Student: Which surface of the target does this nanobody cover?

Tutor: A patch of strands and loops on a DUF2190 family protein from Rhodanobacteraceae, mixing nonpolar side chains, polar ones and exposed backbone. All structures and outcomes here are computed predictions, unconfirmed by experiment.

Student: The target sequence is: MSLQLRSSFDQIKTVQLTLAGATNAHVPVLQNGHLLIPTDYALANAINGFVYQSEISDAPKAAVAWSALDKLYWDNTAKVITNVATSNTLIGYALQDALSGDAITGLVAFNAFAA

The starting nanobody, numbered sequentially rather than by an antibody scheme, is: EVQLVESGGGLVQPGGSLTLSCAASGFTYFYILMAWYRQAPGKKRELVAGIYSGGGTRYDDSVKGRFTISRDNAKNSVYLQMNSLRAEDTAVYYCARYERLRLFSSKIVWGQGTLVTVSS

A model of the two together, with the target as the first chain:
């Protein structure tokens, strides 16, 4: 028996929420200890869609190297993905190696509920 | 289409300072980061400093403490303050803008470059 993968649109999980602050498409927000990726622009107190699980890429990256399957965290101060756990929020796992010189990530298995 | 215009390069003595500027123009709503790269003759283009749309900054180890990246979002501009310049900082400096094309893809827009020469 082999595993079957669904199409990419079936792998993107979203939820509709109303947040107190304005949100911008693809600019992550940390809400109640969970990183969420807005799908659209929304004014404060307006409904928006938020990705909570997906393969993502080309995200802001700290100047650190990592290996495929390393745990990745969101540094909410620097607004980047890092492999440093201390004071940061687990957001998933690397799907590719990365160099410290890379300005953006490769593929990442993002999950807001990975912790 | 976004275009990037660098300025501020020139000839400077070791220990001197320069400020590089990069102005972005065109119609864009999303980007990942603006960055400065440099390329010396016979070497690969390397990242010097970057500032992400969320405000975080990063620096190559060789320039930490000497170079500072900053931005003015109202003018769509980024700046590189270069202090304590050394001969090894001699290179063509390029402004780069990482633009979001689609949900999870991007492209890099490059400026034409500005030459910085550090020599006595």
């Amino acid at each position: 028996m082999s595993l079957q993968l669904r199409s990419s649109f079936d792998q993107i999980k979203t939820v509709q929420l109303t947040l107190a602050g304005a949100t911008n498409a693809h600019v992550p927000v940390l809400q109640n200890g969970h990183l969420l990726i807005p799908t659209d622009y929304a004014l404060a107190n307006a409904i928006n869609g938020f990705v909570y699980q997906s393969e993502i890429s080309d995200a802001p990256k700290a100047a650190v190297a990592w290996s495929a399957l390393d745990k990745l965290y969101w540094d909410n101060t620097a607004k980047v993905i890092t492999n440093v756990a201390t004071s940061n929020t687990l957001i998933g796992y690397a799907l590719q190696d990365a160099l410290s010189g890379d300005a953006i990530t490769g593929l990442v298995a993002f999950n807001a509920f990975a912790a | 289409e976004v275009q990037l215009v660098e300025s501020g390069g020139g000839l400077v003595q070791p220990g001197g300072s320069l400020t590089l500027s990069c102005a972005a123009s065109g119609f864009t709503y999303f980007y990942i980061l603006m960055a400065w790269y440099r390329q010396a003759p016979g070497k690969k283009r390397e990242l010097v400093a970057g500032i992400y749309s969320g405000g975080g900054t990063r620096y190559d180890d060789s320039v930490k403490g000497r170079f500072t990246i900053s931005r003015d979002n109202a003018k769509n501009s980024v700046y590189l303050q270069m202090n304590s310049l050394r001969a090894e900082d001699t290179a063509v400096y390029y402004c780069a803008r990482y633009e979001r094309l689609r949900l999870f893809s991007s492209k890099i827009v490059w400026g034409q470059g500005t030459l910085v020469t550090v020599s006595s």

Binder Ile32, in CDR1, rests against target Asp58 and Pro60. Is Ile32Asn predicted to be the better binder?

Tutor: No, predicted far worse, with no reliable placement on the target. A polar amide probably suits the proline ring poorly.

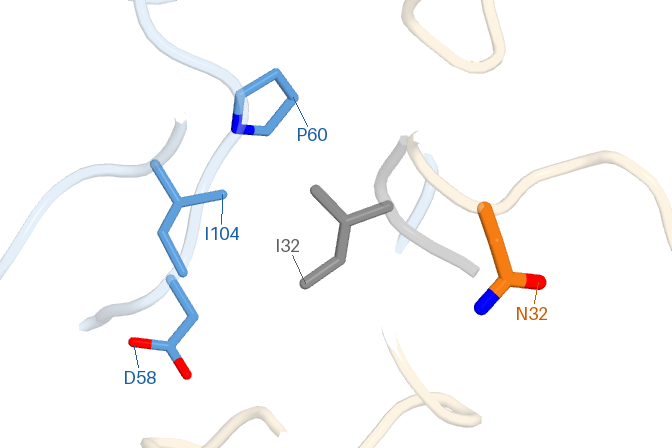
Ile32Asn overlaid on the earlier pose, with the old side chain gray, the new one orange, and target Asp58, Pro60 and Ile104 blue. The close-ups each come from a single predicted structure, whose polar contacts are dashed; the discussion ignores those that don't recur across predictions.

Student: Does Ile32His, at that same contact, make a better binder?

Tutor: No, a far worse one is predicted, and its position is uncertain. Both replacements suggest that this spot prefers an aliphatic side chain.

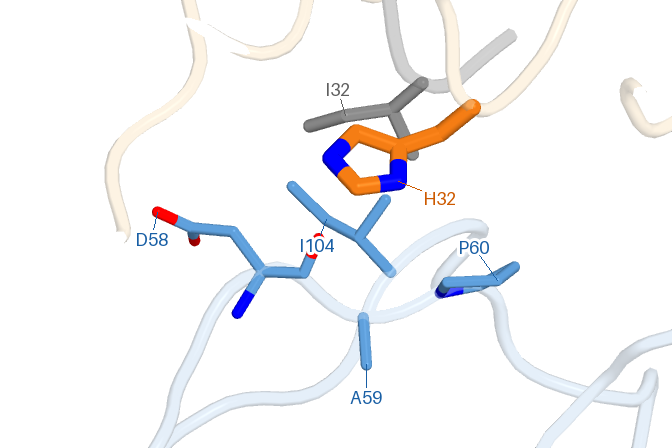
Ile32His with target Asp58, Pro60 and Ile104.

Student: In CDR2, Arg58 touches target Ala63 and hydrogen-bonds to the backbone of Ser100 and Asp102. How does Arg58Gln alter recognition?

Tutor: Predicted recognition worsens sharply, leaving no trustworthy pose. Glutamine is shorter and uncharged, and probably cannot bridge those backbone groups.

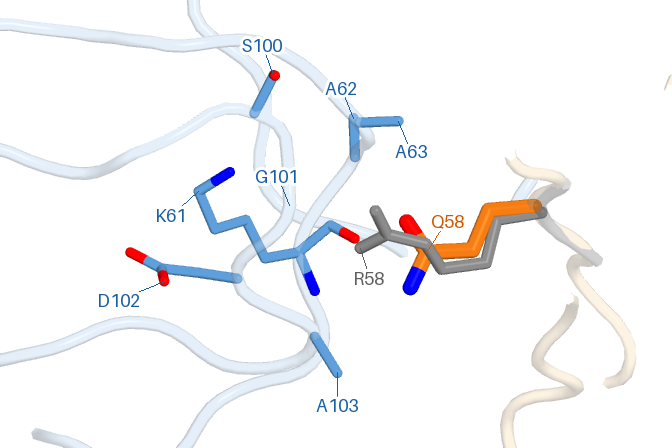
Arg58Gln on the earlier pose, with target Ala63, Ser100 and Asp102.

Student: Phe30 in CDR1 lies against target Ala25. Is Phe30Ile predicted to bind better?

Tutor: Yes, predicted better, so this mutant becomes the incumbent, the design that carries forward. Ile30 only grazes Ala25, while binder Gly56 gains a backbone-to-backbone hydrogen bond with target Ala78. Removing the ring may let the nanobody settle differently.

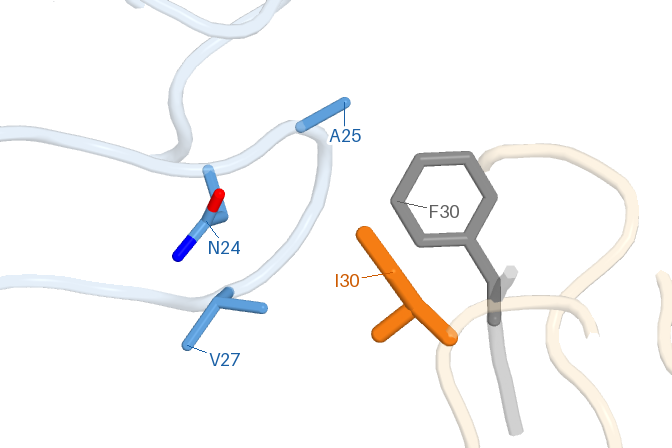
Phe30Ile with target Asn24, Ala25 and Val27.

Student: Tyr98 in CDR3 leans on target Ile104. Does Tyr98Gln improve the binder?

Tutor: No, it is predicted to be much worse, without a dependable complex. Glutamine probably cannot replace the broad ring face against isoleucine.

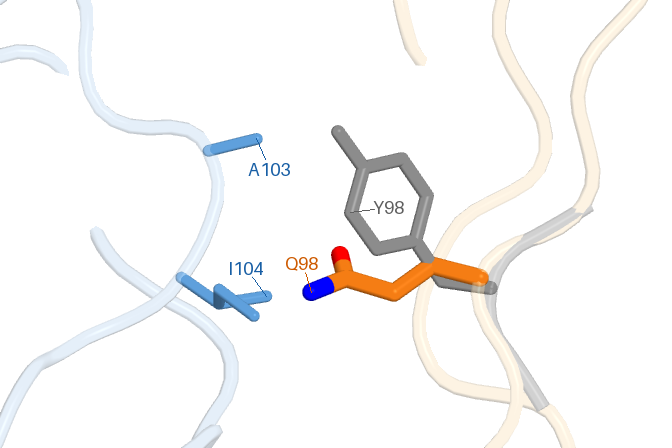
Tyr98Gln on the earlier pose, with target Ala103 and Ile104.

Student: Leu33 in CDR1 contacts target Ala103. How does Leu33Val affect recognition?

Tutor: Modelled recognition worsens greatly, and the docking is uncertain. Valine is still nonpolar, but it branches nearer the backbone and may not reach the alanine.

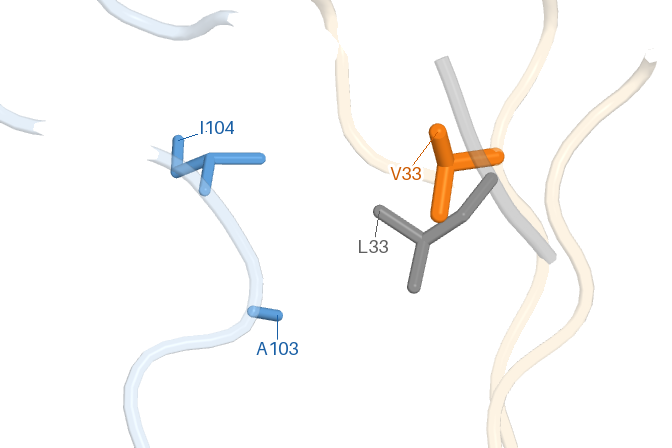
Leu33Val on the earlier pose, with target Ala103 and Ile104.

Student: Gly54 in CDR2 just brushes target Lys79. Is Gly54Asn predicted to be better?

Tutor: No, predicted far worse, with no convincing pose. That faint contact explains little, though the loop may need glycine's small size or unusual backbone angles.

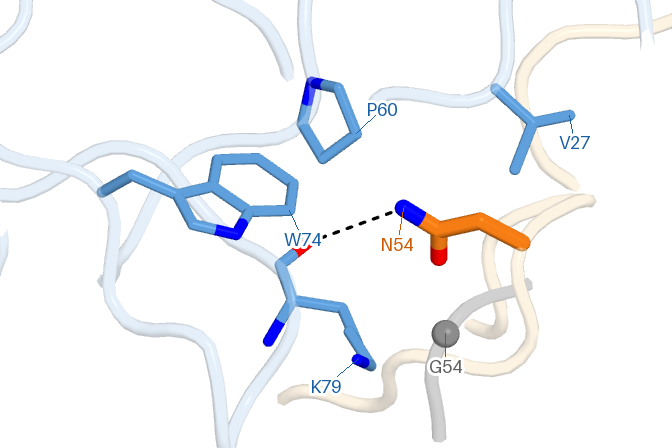
Gly54Asn with target Val27, Pro60, Trp74 and Lys79.

Student: Nearby, binder Gly56 has that backbone bond to target Ala78. Does Gly56Ser make a better binder?

Tutor: Yes, the prediction says it does, and Ser56 joins Ile30 in the incumbent. Serine hydrogen-bonds to the Ala78 backbone and also nestles against that residue, probably adding contact without crowding.

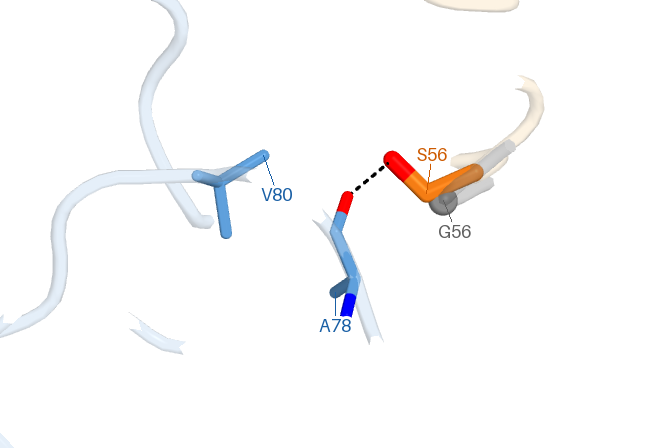
Gly56Ser with target Ala78 and Val80.

Student: How does Leu33Ile change recognition, given the leucine's contact with target Ala103?

Tutor: Predicted recognition is far poorer, with no clear placement. Isoleucine matches leucine in size but branches early like valine, so shape seems to matter here.

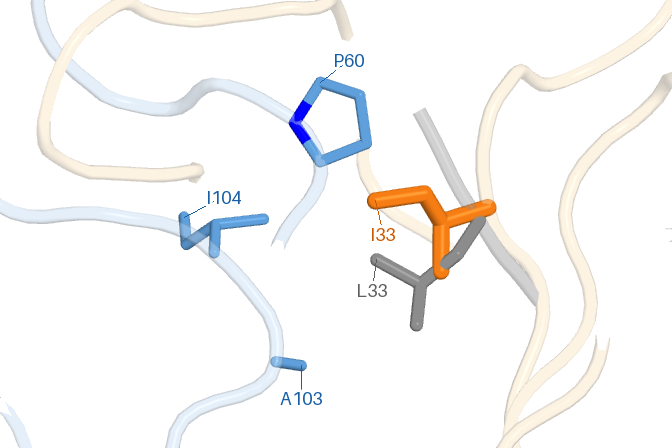
Leu33Ile on the earlier pose, with target Pro60, Ala103 and Ile104.

Student: Arg58Phe replaces the arginine bonded to target Ser100 and Asp102. Is this mutant predicted to be better?

Tutor: No, predicted much worse, and its contacts cannot be read reliably. A phenyl ring donates no hydrogen bonds, which is the likely cost.

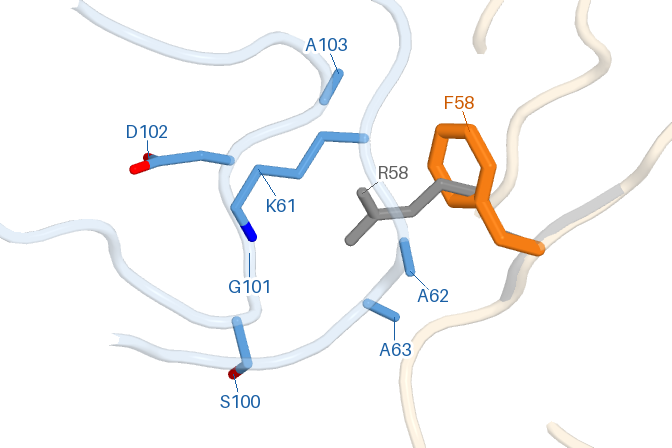
Arg58Phe on the earlier pose, with target Ala63, Ser100 and Asp102.

Student: Tyr52 in CDR2 sits against target Pro60, Val80 and Ala103, and hydrogen-bonds to the backbone of Lys61 and Ala103. Does Tyr52Ala improve binding?

Tutor: No, predicted binding is far worse, and no credible pose emerges. A methyl group presumably supplies neither the ring's packing nor the hydroxyl's bonds.

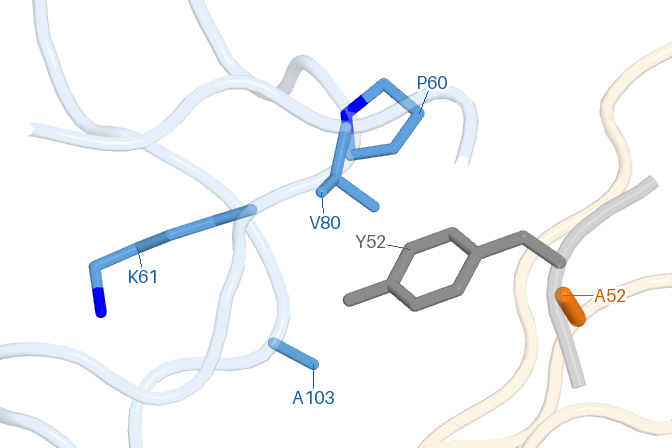
Tyr52Ala with target Pro60, Lys61, Val80 and Ala103.

Student: The binder's Arg100, in CDR3, touches target His26 and Asp58 and hydrogen-bonds to the latter's backbone. How does Arg100Tyr alter recognition?

Tutor: Computed recognition worsens steeply, leaving the arrangement in doubt. A rigid, neutral ring probably cannot mimic a flexible, positive donor beside the aspartate.

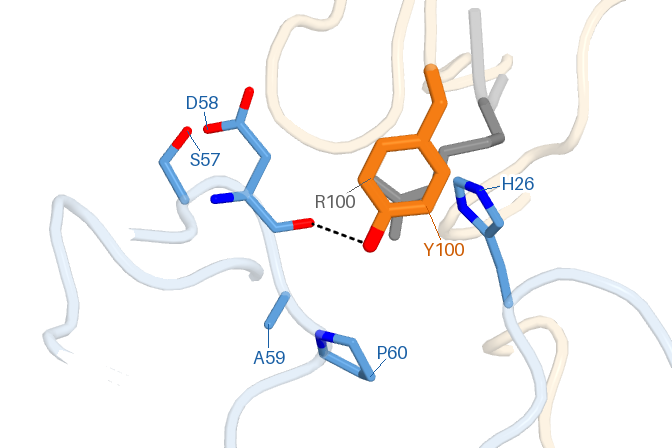
Arg100Tyr with target His26, Ser57 and Asp58.

Student: Leu103 in CDR3 meets target His26. Is Leu103Ser predicted to be the better binder?

Tutor: No, predicted far worse, with no reliable docking. Small, polar serine likely gives up the nonpolar bulk that seats this loop.

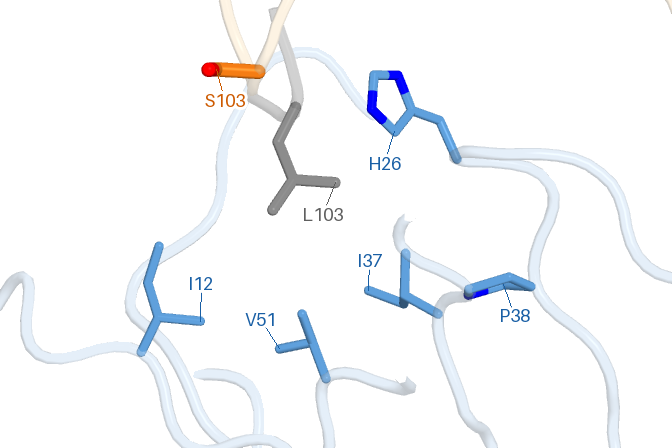
Leu103Ser on the earlier pose, with target Ile12, His26, Ile37 and Val51.

Student: Does Tyr98Pro, replacing the ring against target Ile104, make a better binder?

Tutor: No, a much worse one is expected, and its pose is uncertain. Like glutamine, proline lacks the aromatic face, and it may also distort the backbone.

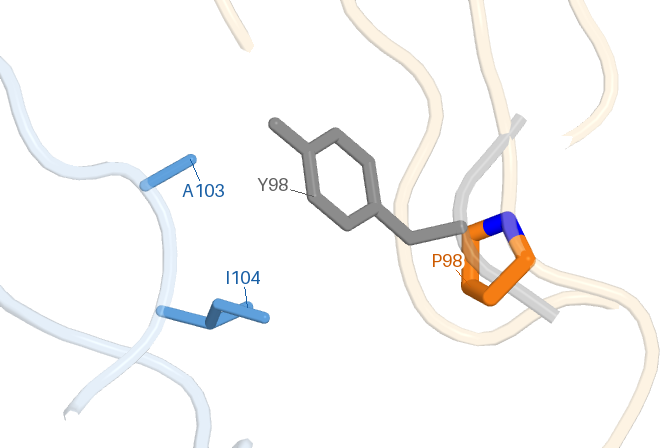
Tyr98Pro on the earlier pose, with target Ala103 and Ile104.

Student: How does Arg58Trp affect recognition where the arginine meets target Ala63, Ser100 and Asp102?

Tutor: Predicted recognition falls sharply, without a well-defined complex. Together with glutamine and phenylalanine, tryptophan suggests that neither polarity nor bulk substitutes for arginine's reach and multiple donors.

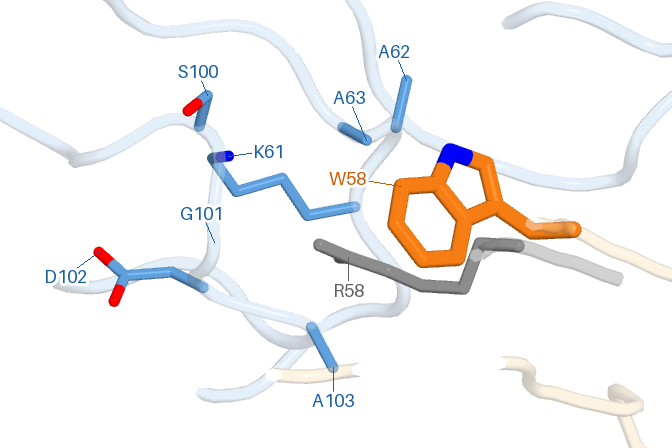
Arg58Trp with target Ala63, Ser100 and Asp102.

Student: Binder Ser56 touches target Ala78 and bonds to its backbone. Is Ser56Phe predicted to be better?

Tutor: No, predicted worse. The ring contacts target Ala78 and Val80, but the hydrogen bond disappears, and binder Ile32 loses its packing against target Asp58. The added bulk may shift the nanobody.

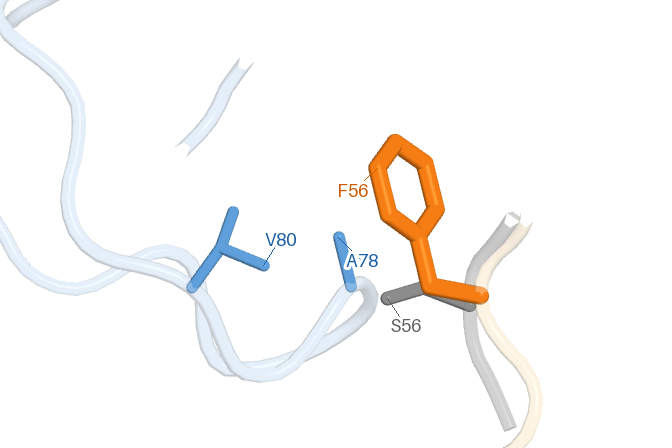
Ser56Phe with target Ala78 and Val80.

Student: Arg102 in CDR3 only skims target His26. Does Arg102Ser make a better binder?

Tutor: Yes, it is predicted to, and this mutant becomes the incumbent. Ser102 also hardly meets His26, but binder Leu103 gains a backbone-to-backbone hydrogen bond with target Ser57. The smaller residue may help the loop lie closer.

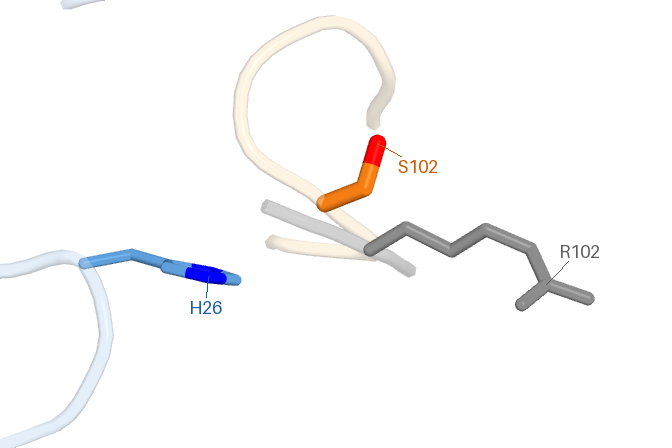
Arg102Ser with target His26.

Student: Ser106 in CDR3 presses against target Asp58, hydrogen-bonding to it through both backbone and side chain. How does Ser106Asn alter recognition?

Tutor: Modelled recognition worsens greatly, with no secure placement. The longer amide probably cannot reproduce serine's compact bonding geometry.

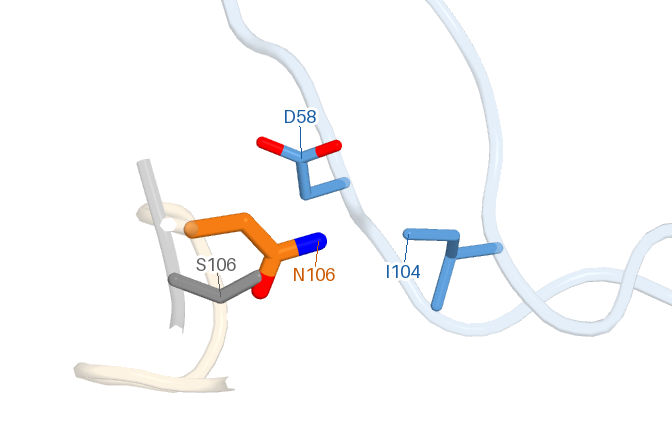
Ser106Asn with target Asp58 and Ile104.

Student: Which design comes out best overall?

Tutor: Phe30Ile/Gly56Ser/Arg102Ser, which is predicted to be far better than the start, though its modelled interface is only moderately confident. Its sequence is: EVQLVESGGGLVQPGGSLTLSCAASGFTYIYILMAWYRQAPGKKRELVAGIYSGGSTRYDDSVKGRFTISRDNAKNSVYLQMNSLRAEDTAVYYCARYERLSLFSSKIVWGQGTLVTVSS

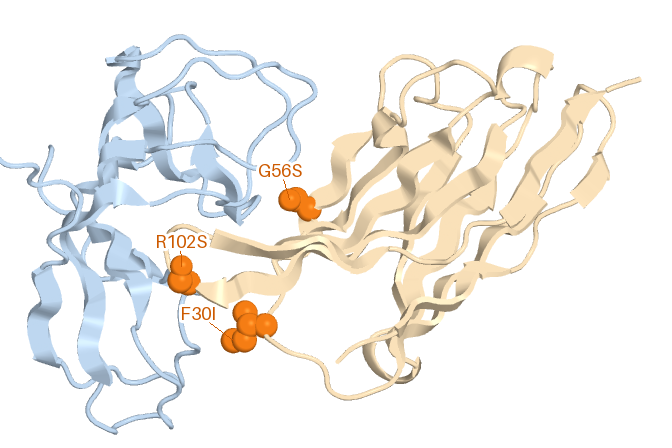
The whole final complex, with the target pale blue, the binder pale orange and the Phe30Ile/Gly56Ser/Arg102Ser side chains as orange spheres.

Student: What does this target want from a binder?

Tutor: The predictions favor closely fitted nonpolar side chains: binder Ile32 on target Pro60, Leu33 on target Ala103, aromatic Tyr98 on target Ile104, and Leu103, which in the best design lies among target Ile12, His26, Ile37, Val51 and Ile56.

They also favor hydrogen bonds to the target's backbone, from the binder's Tyr52, which packs as well, its small Ser56 and its long Arg58 and Arg100. Compact Ser106 suits target Asp58, while the backbone of binder Leu103 and Phe104 bonds to target Ser57.

At the binder's lightly touching positions, they favor isoleucine over phenylalanine at 30 and serine over arginine at 102, with glycine kept at 54. They argue against polar residues at 32, early branching at 33, rings at 56, 58 or 100, a longer side chain at 106, and giving up the ring at 52 or 98 or the nonpolar bulk at 103.